# Reshaping a minibinder against a Burkholderiales response regulator

The target was a response regulator transcription factor from Burkholderiales, possibly just one domain of it, and the binder was a 64-residue helical miniprotein. All structures and binding outcomes here were predicted by computer, not measured.

Target sequence: MPPAYRIAVVESDDLMRQLIVQWLAEAGHTVTVAQPGTLAGLQVDLVIANVSSPRSAAPLVRRLKALQHVPLIVLSARLGRGQGTSAPLIGQLGAAAVLPKPFTHGELMQAVETAMG

Starting design: SFEEEAEVVRELLEDWVRLLYRKGQDDKIEKEREKLIRYFVERFAFLNPEMVREILEEAIRETQ

Modelled complex:
């Protein structure tokens, strides 16, 4: 039986947010839609957050991670699909994973498993 | 490649259409059709609006 997590989702795009919430809930996770400013008050195991720009991502990732002290998955519309470009960004930013948008159900589930290791 | 992009779009649109039907919100499909088409065209290199429109129509048929 796979583990269930408490997951905060920070995503303003209605399409992707609805799918992410539905997919995570179907997997048995407890999902809270949040804003960066409300993360500090949440008790969660994982944060999944949209970042609008790779260039601005590093301070935001560190802030979100420091506030929660939990793994972070970054969702980004600015990264190309199938590109290896996210690997240096992950190490540089301290995010557990970066997931280019749009992504599939399987890609999201794999990213969660990887982050929760 | 075009085939890889089309398959991703098909999977997402089928899931989205299925979700809306399950919630009784399928009227949103027609209301948001052009927004959805634009969303995918802007994010993929090999797709044009007509290709995405055709994939959406197929997804609607597959979920009825």

The binder met the target with two helices and a loop. On helix 1, its V8 and E11 rested against target T104, and L12 sat among target L19, W23 and P102. Binder D15 hydrogen-bonded to target W23, W16 covered target L15, L19 lay across target Q18 and Q22, and R22 formed a salt bridge with target E26.

On helix 2, binder L36, Y39 and F40 gathered around target L15, with Y39 also hydrogen-bonding to target D13. Binder R43 leaned on target P102, and F44, in the following loop, met target R81 and P102. This design was the current lead at the outset.

## Y39L/R43V

The first variant replaced binder Y39, which touched target D13 and L15, and R43, beside target P102. The modelled interface deteriorated sharply, and the binder could not be placed reliably. The shorter side chains may have fallen short of their partners.

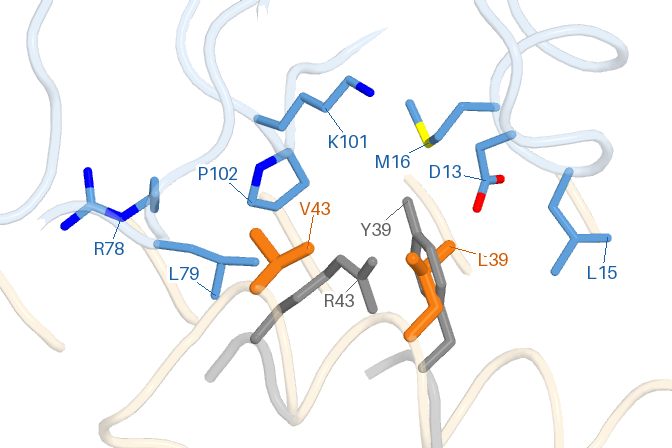
Y39L/R43V near target D13, L15 and P102, with old side chains in gray, new ones in orange and target residues in blue. These views use one predicted model apiece and draw its polar contacts as dashes; the text goes by what most predictions agree on, which may be fewer bonds.

## L20F/R22F

Phenylalanine took the place of both binder L20, which grazed target Q18, and R22, the partner of target E26. A large deterioration of the modelled interface followed, with no dependable binding arrangement. Oily rings were perhaps a poor match for this polar edge.

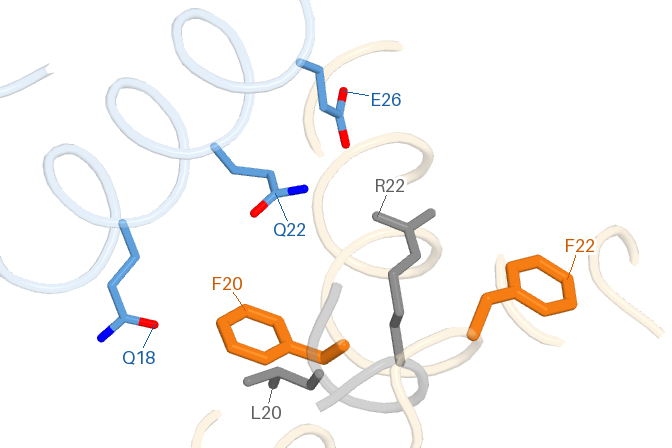
L20F/R22F beside target Q18, Q22 and E26.

## L12I/A45P

Binder L12, nestled against target L19, W23 and P102, became isoleucine, while A45, a loop residue with no lasting target contact, became proline. The modelled interface improved, and this variant became the current lead.

I12 lay against target P102 and F103, and binder Y39 also reached target P102. Isoleucine's branch near the backbone may have suited this target loop, or proline may have stiffened the binder's own loop. Neither was tested alone.

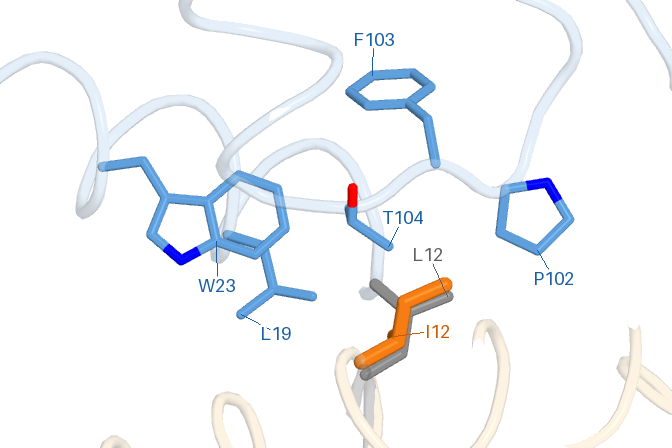
L12I among target L19, W23, P102 and F103.

## D15L/Y39F

These replacements changed binder D15 and Y39, hydrogen-bonded to target W23 and D13 respectively. The modelled interface deteriorated severely, leaving the binder's position uncertain. Neither new side chain could make those bonds, a plausible cost even though phenylalanine kept the ring.

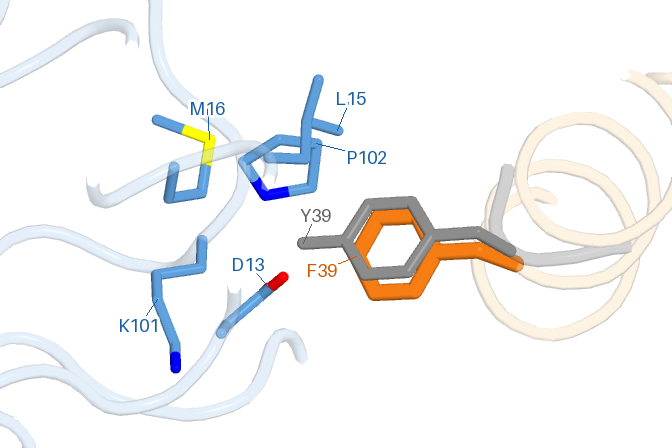
Y39F, laid onto the earlier design's pose, near target D13, L15 and M16.

## E5F/R43Y

Aromatic residues replaced binder E5, which had no regular partner, and R43, which rested on target P102. The result was a far poorer modelled interface. No trustworthy placement emerged, so there were no new contacts to explain it.

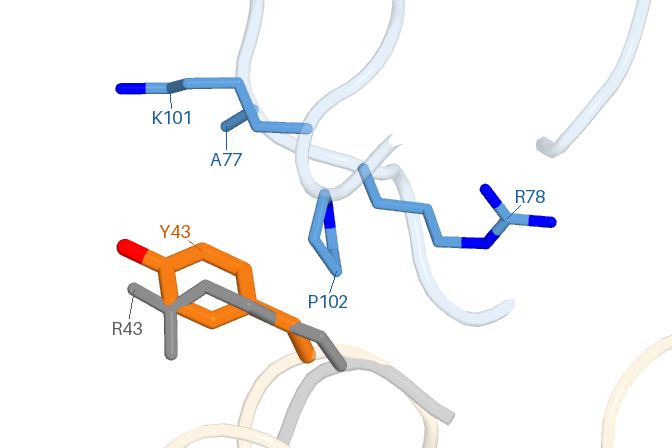
R43Y, overlaid on the earlier design's pose, with target A77, R78, K101 and P102.

## V8L/I12T

Binder V8, now only brushing target T104, became leucine, and I12, against target P102 and F103, became threonine. The modelled interface deteriorated greatly, with no convincing docked structure. Threonine kept isoleucine's branching but was smaller and polar, which probably suited this nonpolar patch less well.

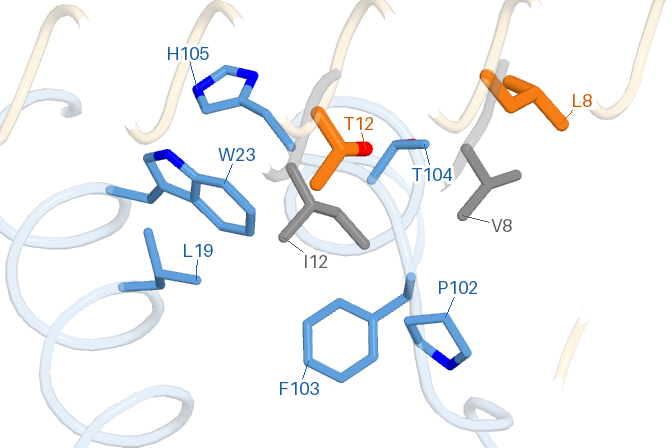
V8L/I12T facing target P102, F103 and T104.

## V8N/Y39M

Asparagine replaced binder V8 at the fringe of target T104, and methionine replaced Y39, which touched target D13, L15 and P102. Here the modelled interface deteriorated steeply, and the binding mode was unresolved. Losing tyrosine's ring and hydroxyl may have mattered, as may the added polarity at position 8.

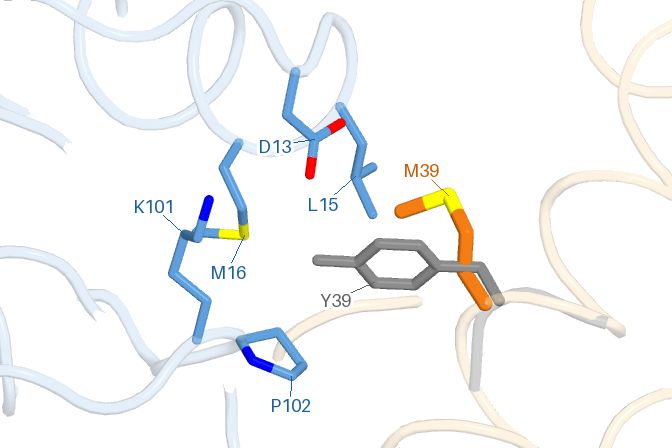
Y39M, superimposed on the earlier design's pose, near target D13, L15 and P102.

## E11A/R43Q

This variant trimmed binder E11, next to target T104, to alanine and turned R43, over target P102, into glutamine. The modelled interface deteriorated.

A11 hardly reached target T104. Q43 kept contact with target P102 and hydrogen-bonded to the backbone of target R78, but that bond apparently did not make up for the shorter side chains or their lost charges.

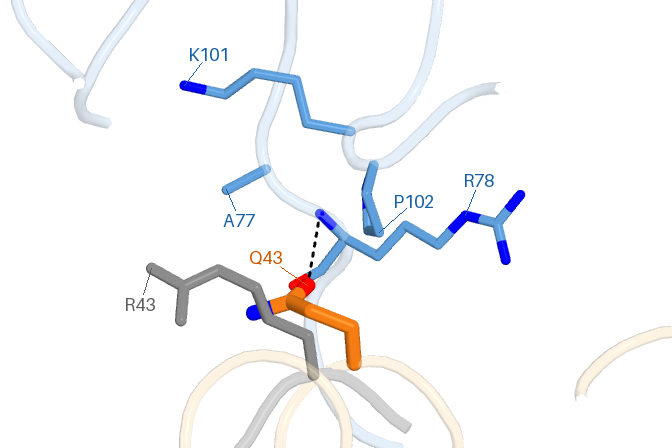
R43Q beside target R78, K101 and P102.

## F40R/R43T

Binder F40, spanning target L15 and P102, became arginine, and R43, also on target P102, became threonine. Relative to the current lead, the modelled interface deteriorated.

R40 formed a salt bridge with target D13 and still touched target L15, while T43 only skimmed target A77. The binder shifted, bringing its V8 and V9 onto target P102, but I12 lost target F103 and Y39 lost target L15 and P102. The disturbed packing seems to have outweighed the new charge pair.

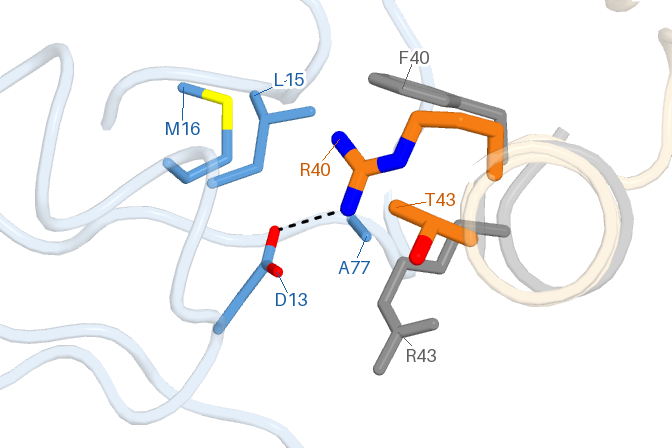
F40R/R43T, with the old binder laid onto the new pose, near target D13, L15 and A77.

## I12V/L19P

Valine replaced binder I12 at target P102 and F103, and proline replaced binder L19 at target Q18 and Q22. The modelled interface deteriorated by a wide margin.

V12 retained only target P102, and P19 only target Q22. As the binder moved, its D15 traded target W23 for the backbone of target H105, and the polar links to target E26 and D13 disappeared. Proline may have distorted helix 1, compounding the smaller contact at position 12.

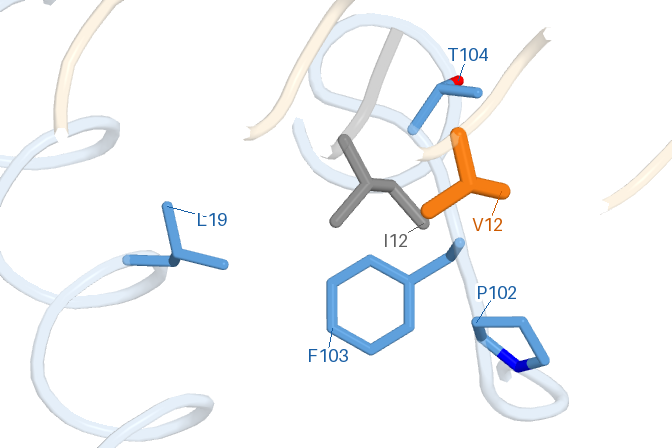
I12V next to target L19, P102 and F103.

## L19T/F44M

Binder L19, lying across target Q18 and Q22, became threonine, and F44, now against target R78 and P102, became methionine. This pair made the modelled interface deteriorate.

T19 hydrogen-bonded to target Q22 but gave up target Q18. M44 met target R81 and P102, and binder Y39 lost target P102. Threonine's shorter reach and weaker preference for helices offered a possible explanation.

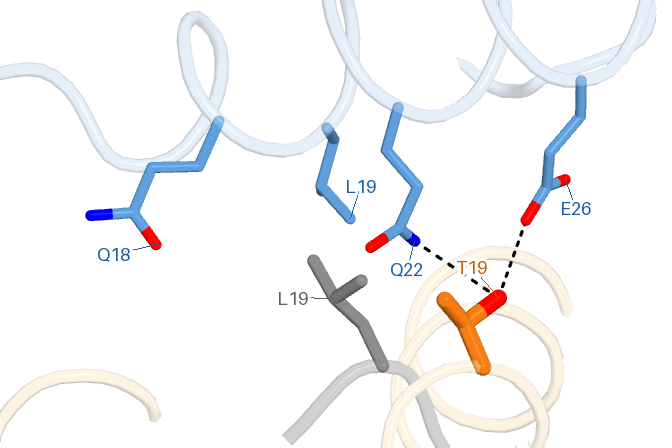
Binder L19T opposite target Q18, L19 and Q22.

## D15V/F44D

Valine replaced binder D15, the hydrogen-bond partner of target W23, and aspartate replaced F44 at target R78 and P102. The modelled interface deteriorated drastically, and no reliable complex emerged. Likely costs were the lost bond to tryptophan's ring NH and a charge placed against proline's nonpolar ring.

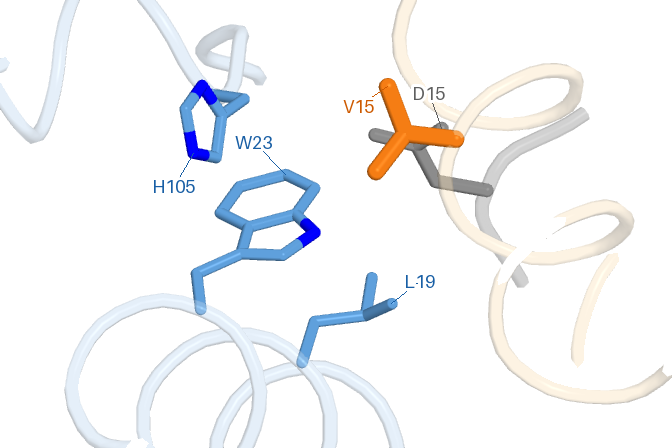
D15V near target L19, W23 and H105.

## L19K/L36Y

Binder L19, over target Q18 and Q22, changed to lysine, while L36, against target L15, changed to tyrosine. The deterioration in the modelled interface was large, and the binder's placement was doubtful. Lysine's charge or crowding by tyrosine could have been responsible.

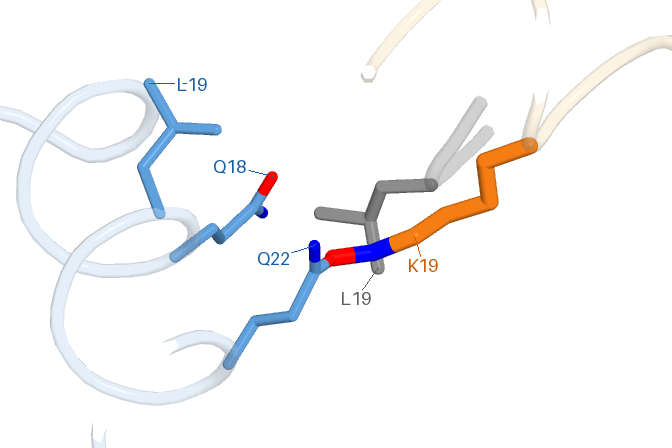
Binder L19K alongside target Q18, L19 and Q22.

## L19E/F40M

Next, glutamate replaced binder L19 at the same target glutamines, and methionine replaced F40 between target L15 and P102. Again the modelled interface deteriorated heavily, without a credible docking arrangement. Both charges had now fared badly at position 19, suggesting a preference for leucine's nonpolar surface, though each came with another replacement.

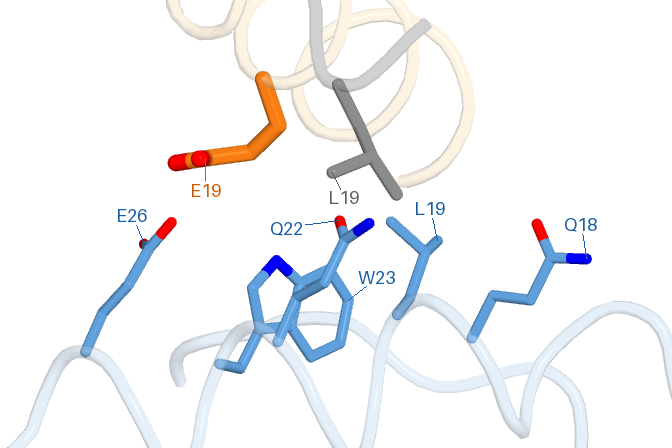
Binder L19E with target Q18, Q22, W23 and E26.

## K28R/F44L

Binder K28, in glancing contact with target Q18, became arginine, and F44, against target R78 and P102, became leucine. The modelled interface improved, and both replacements joined L12I/A45P in the current lead.

R28 still only grazed target Q18, L44 settled against target R81 and P102, and binder Y39 lost target P102. Leucine may have fitted the loop well, but methionine had made the same contacts in a poorer variant, so contacts alone did not explain the gain.

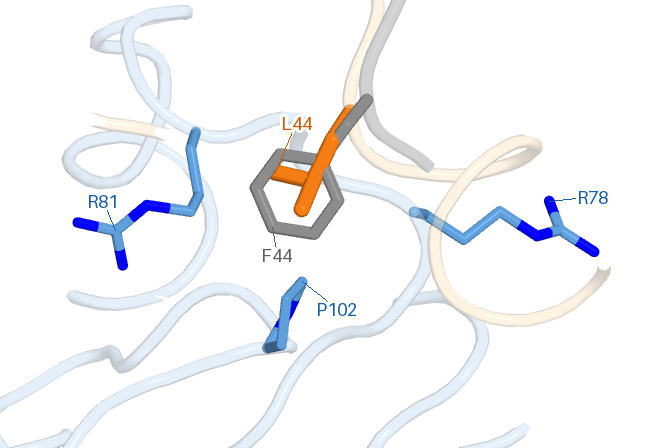
F44L beside target R78, R81 and P102.

## I12M/L20I

Methionine replaced binder I12 at target P102 and F103, and isoleucine replaced L20 at the edge of target Q18. The modelled interface deteriorated sharply.

M12 kept those partners and added target M16 and L19, and binder V8 gained target P102 and F103, while I20 made no consistent contact. These changes did not account for so large a loss. Touching more of the target was no guarantee of a better fit.

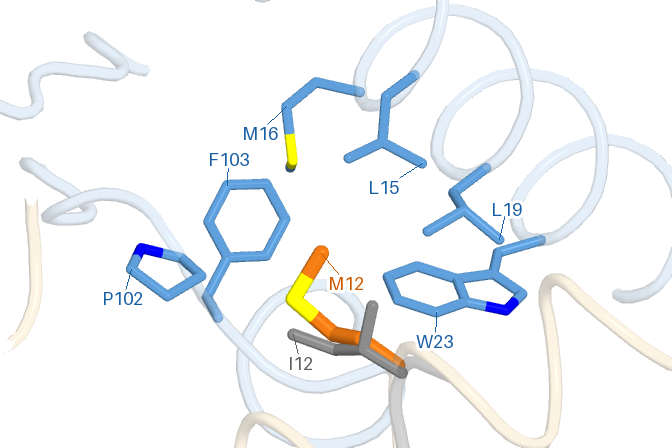
I12M among target M16, L19, P102 and F103.

## W16V/L20Q

Binder W16, which covered target L15, shrank to valine, and L20, lightly touching target Q18, became glutamine. With this pair the modelled interface improved, and both replacements entered the current lead.

V16 only brushed target M16 and L19, but Q20 lay against target L15 and hydrogen-bonded to target Q18. Binder R28 and E32 also closed in on target L15, and R43 reached target K101. Meanwhile, binder R22 lost its salt bridge to target E26, and Y39 left target L15. Removing the bulky tryptophan may have let other side chains surround that leucine, while glutamine supplied an amide suited to its polar neighbour.

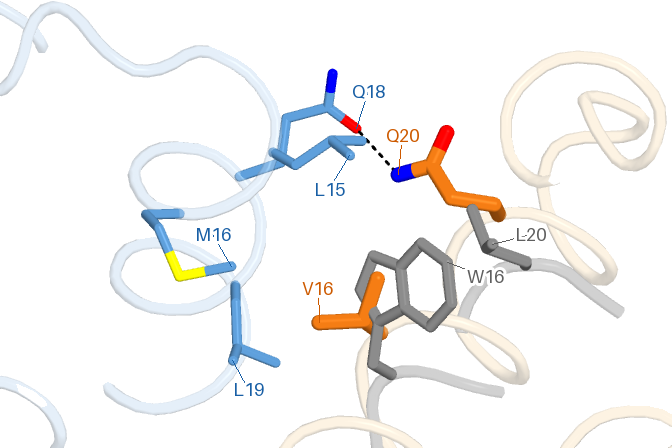
W16V/L20Q facing target L15, M16, Q18 and L19.

## The final design: L12I/W16V/L20Q/K28R/F44L/A45P

That last variant was the best overall, with a confidently modelled interface that had improved greatly over the starting design.

Final sequence: SFEEEAEVVREILEDVVRLQYRKGQDDRIEKEREKLIRYFVERLPFLNPEMVREILEEAIRETQ

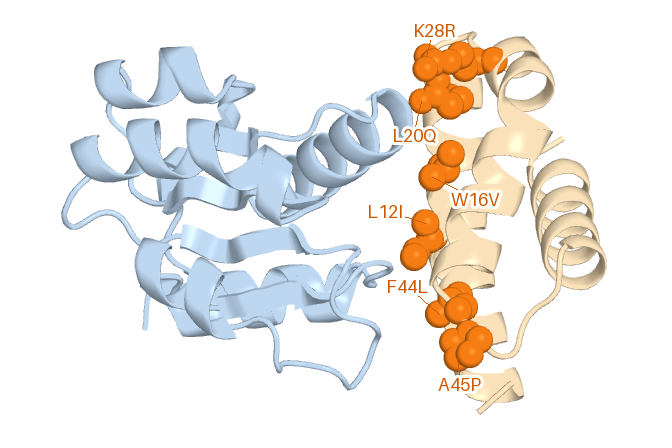
The whole final complex, with the target in pale blue, the binder in pale orange and side chains that differ from the start as orange spheres.

## What this target wants from a binder

Replacements always came in pairs, so preferences at single positions remain inferences. Around target P102 and F103, the predictions favored well-fitted nonpolar side chains. Isoleucine at binder position 12 fared better than leucine, valine, threonine or methionine. Binder V8, F40, R43 and L44 completed the cover over target P102, with proline at position 45 in the adjoining loop.

Around target L15, they favored binder L36 and the long side chains of Q20, R28 and E32, together with a small valine at position 16. Tyrosine remained the preferred residue at binder position 39, where it ended up against target M16.

At the polar margins, the favored design had hydrogen bonds from binder D15 to target W23, from E11 to the backbone of target H105, and from Q20 and K23 to target Q18. Binder L19 lay across target Q18 and Q22, while the salt bridge to target E26 appeared dispensable.

The predictions disfavored variants that replaced binder D15, Y39, F40 or R43, put a charge, threonine or proline at position 19, or put aspartate at position 44. They also warned against judging a design by an added contact, since new hydrogen bonds, a new salt bridge and broader packing all appeared in variants whose modelled interface deteriorated.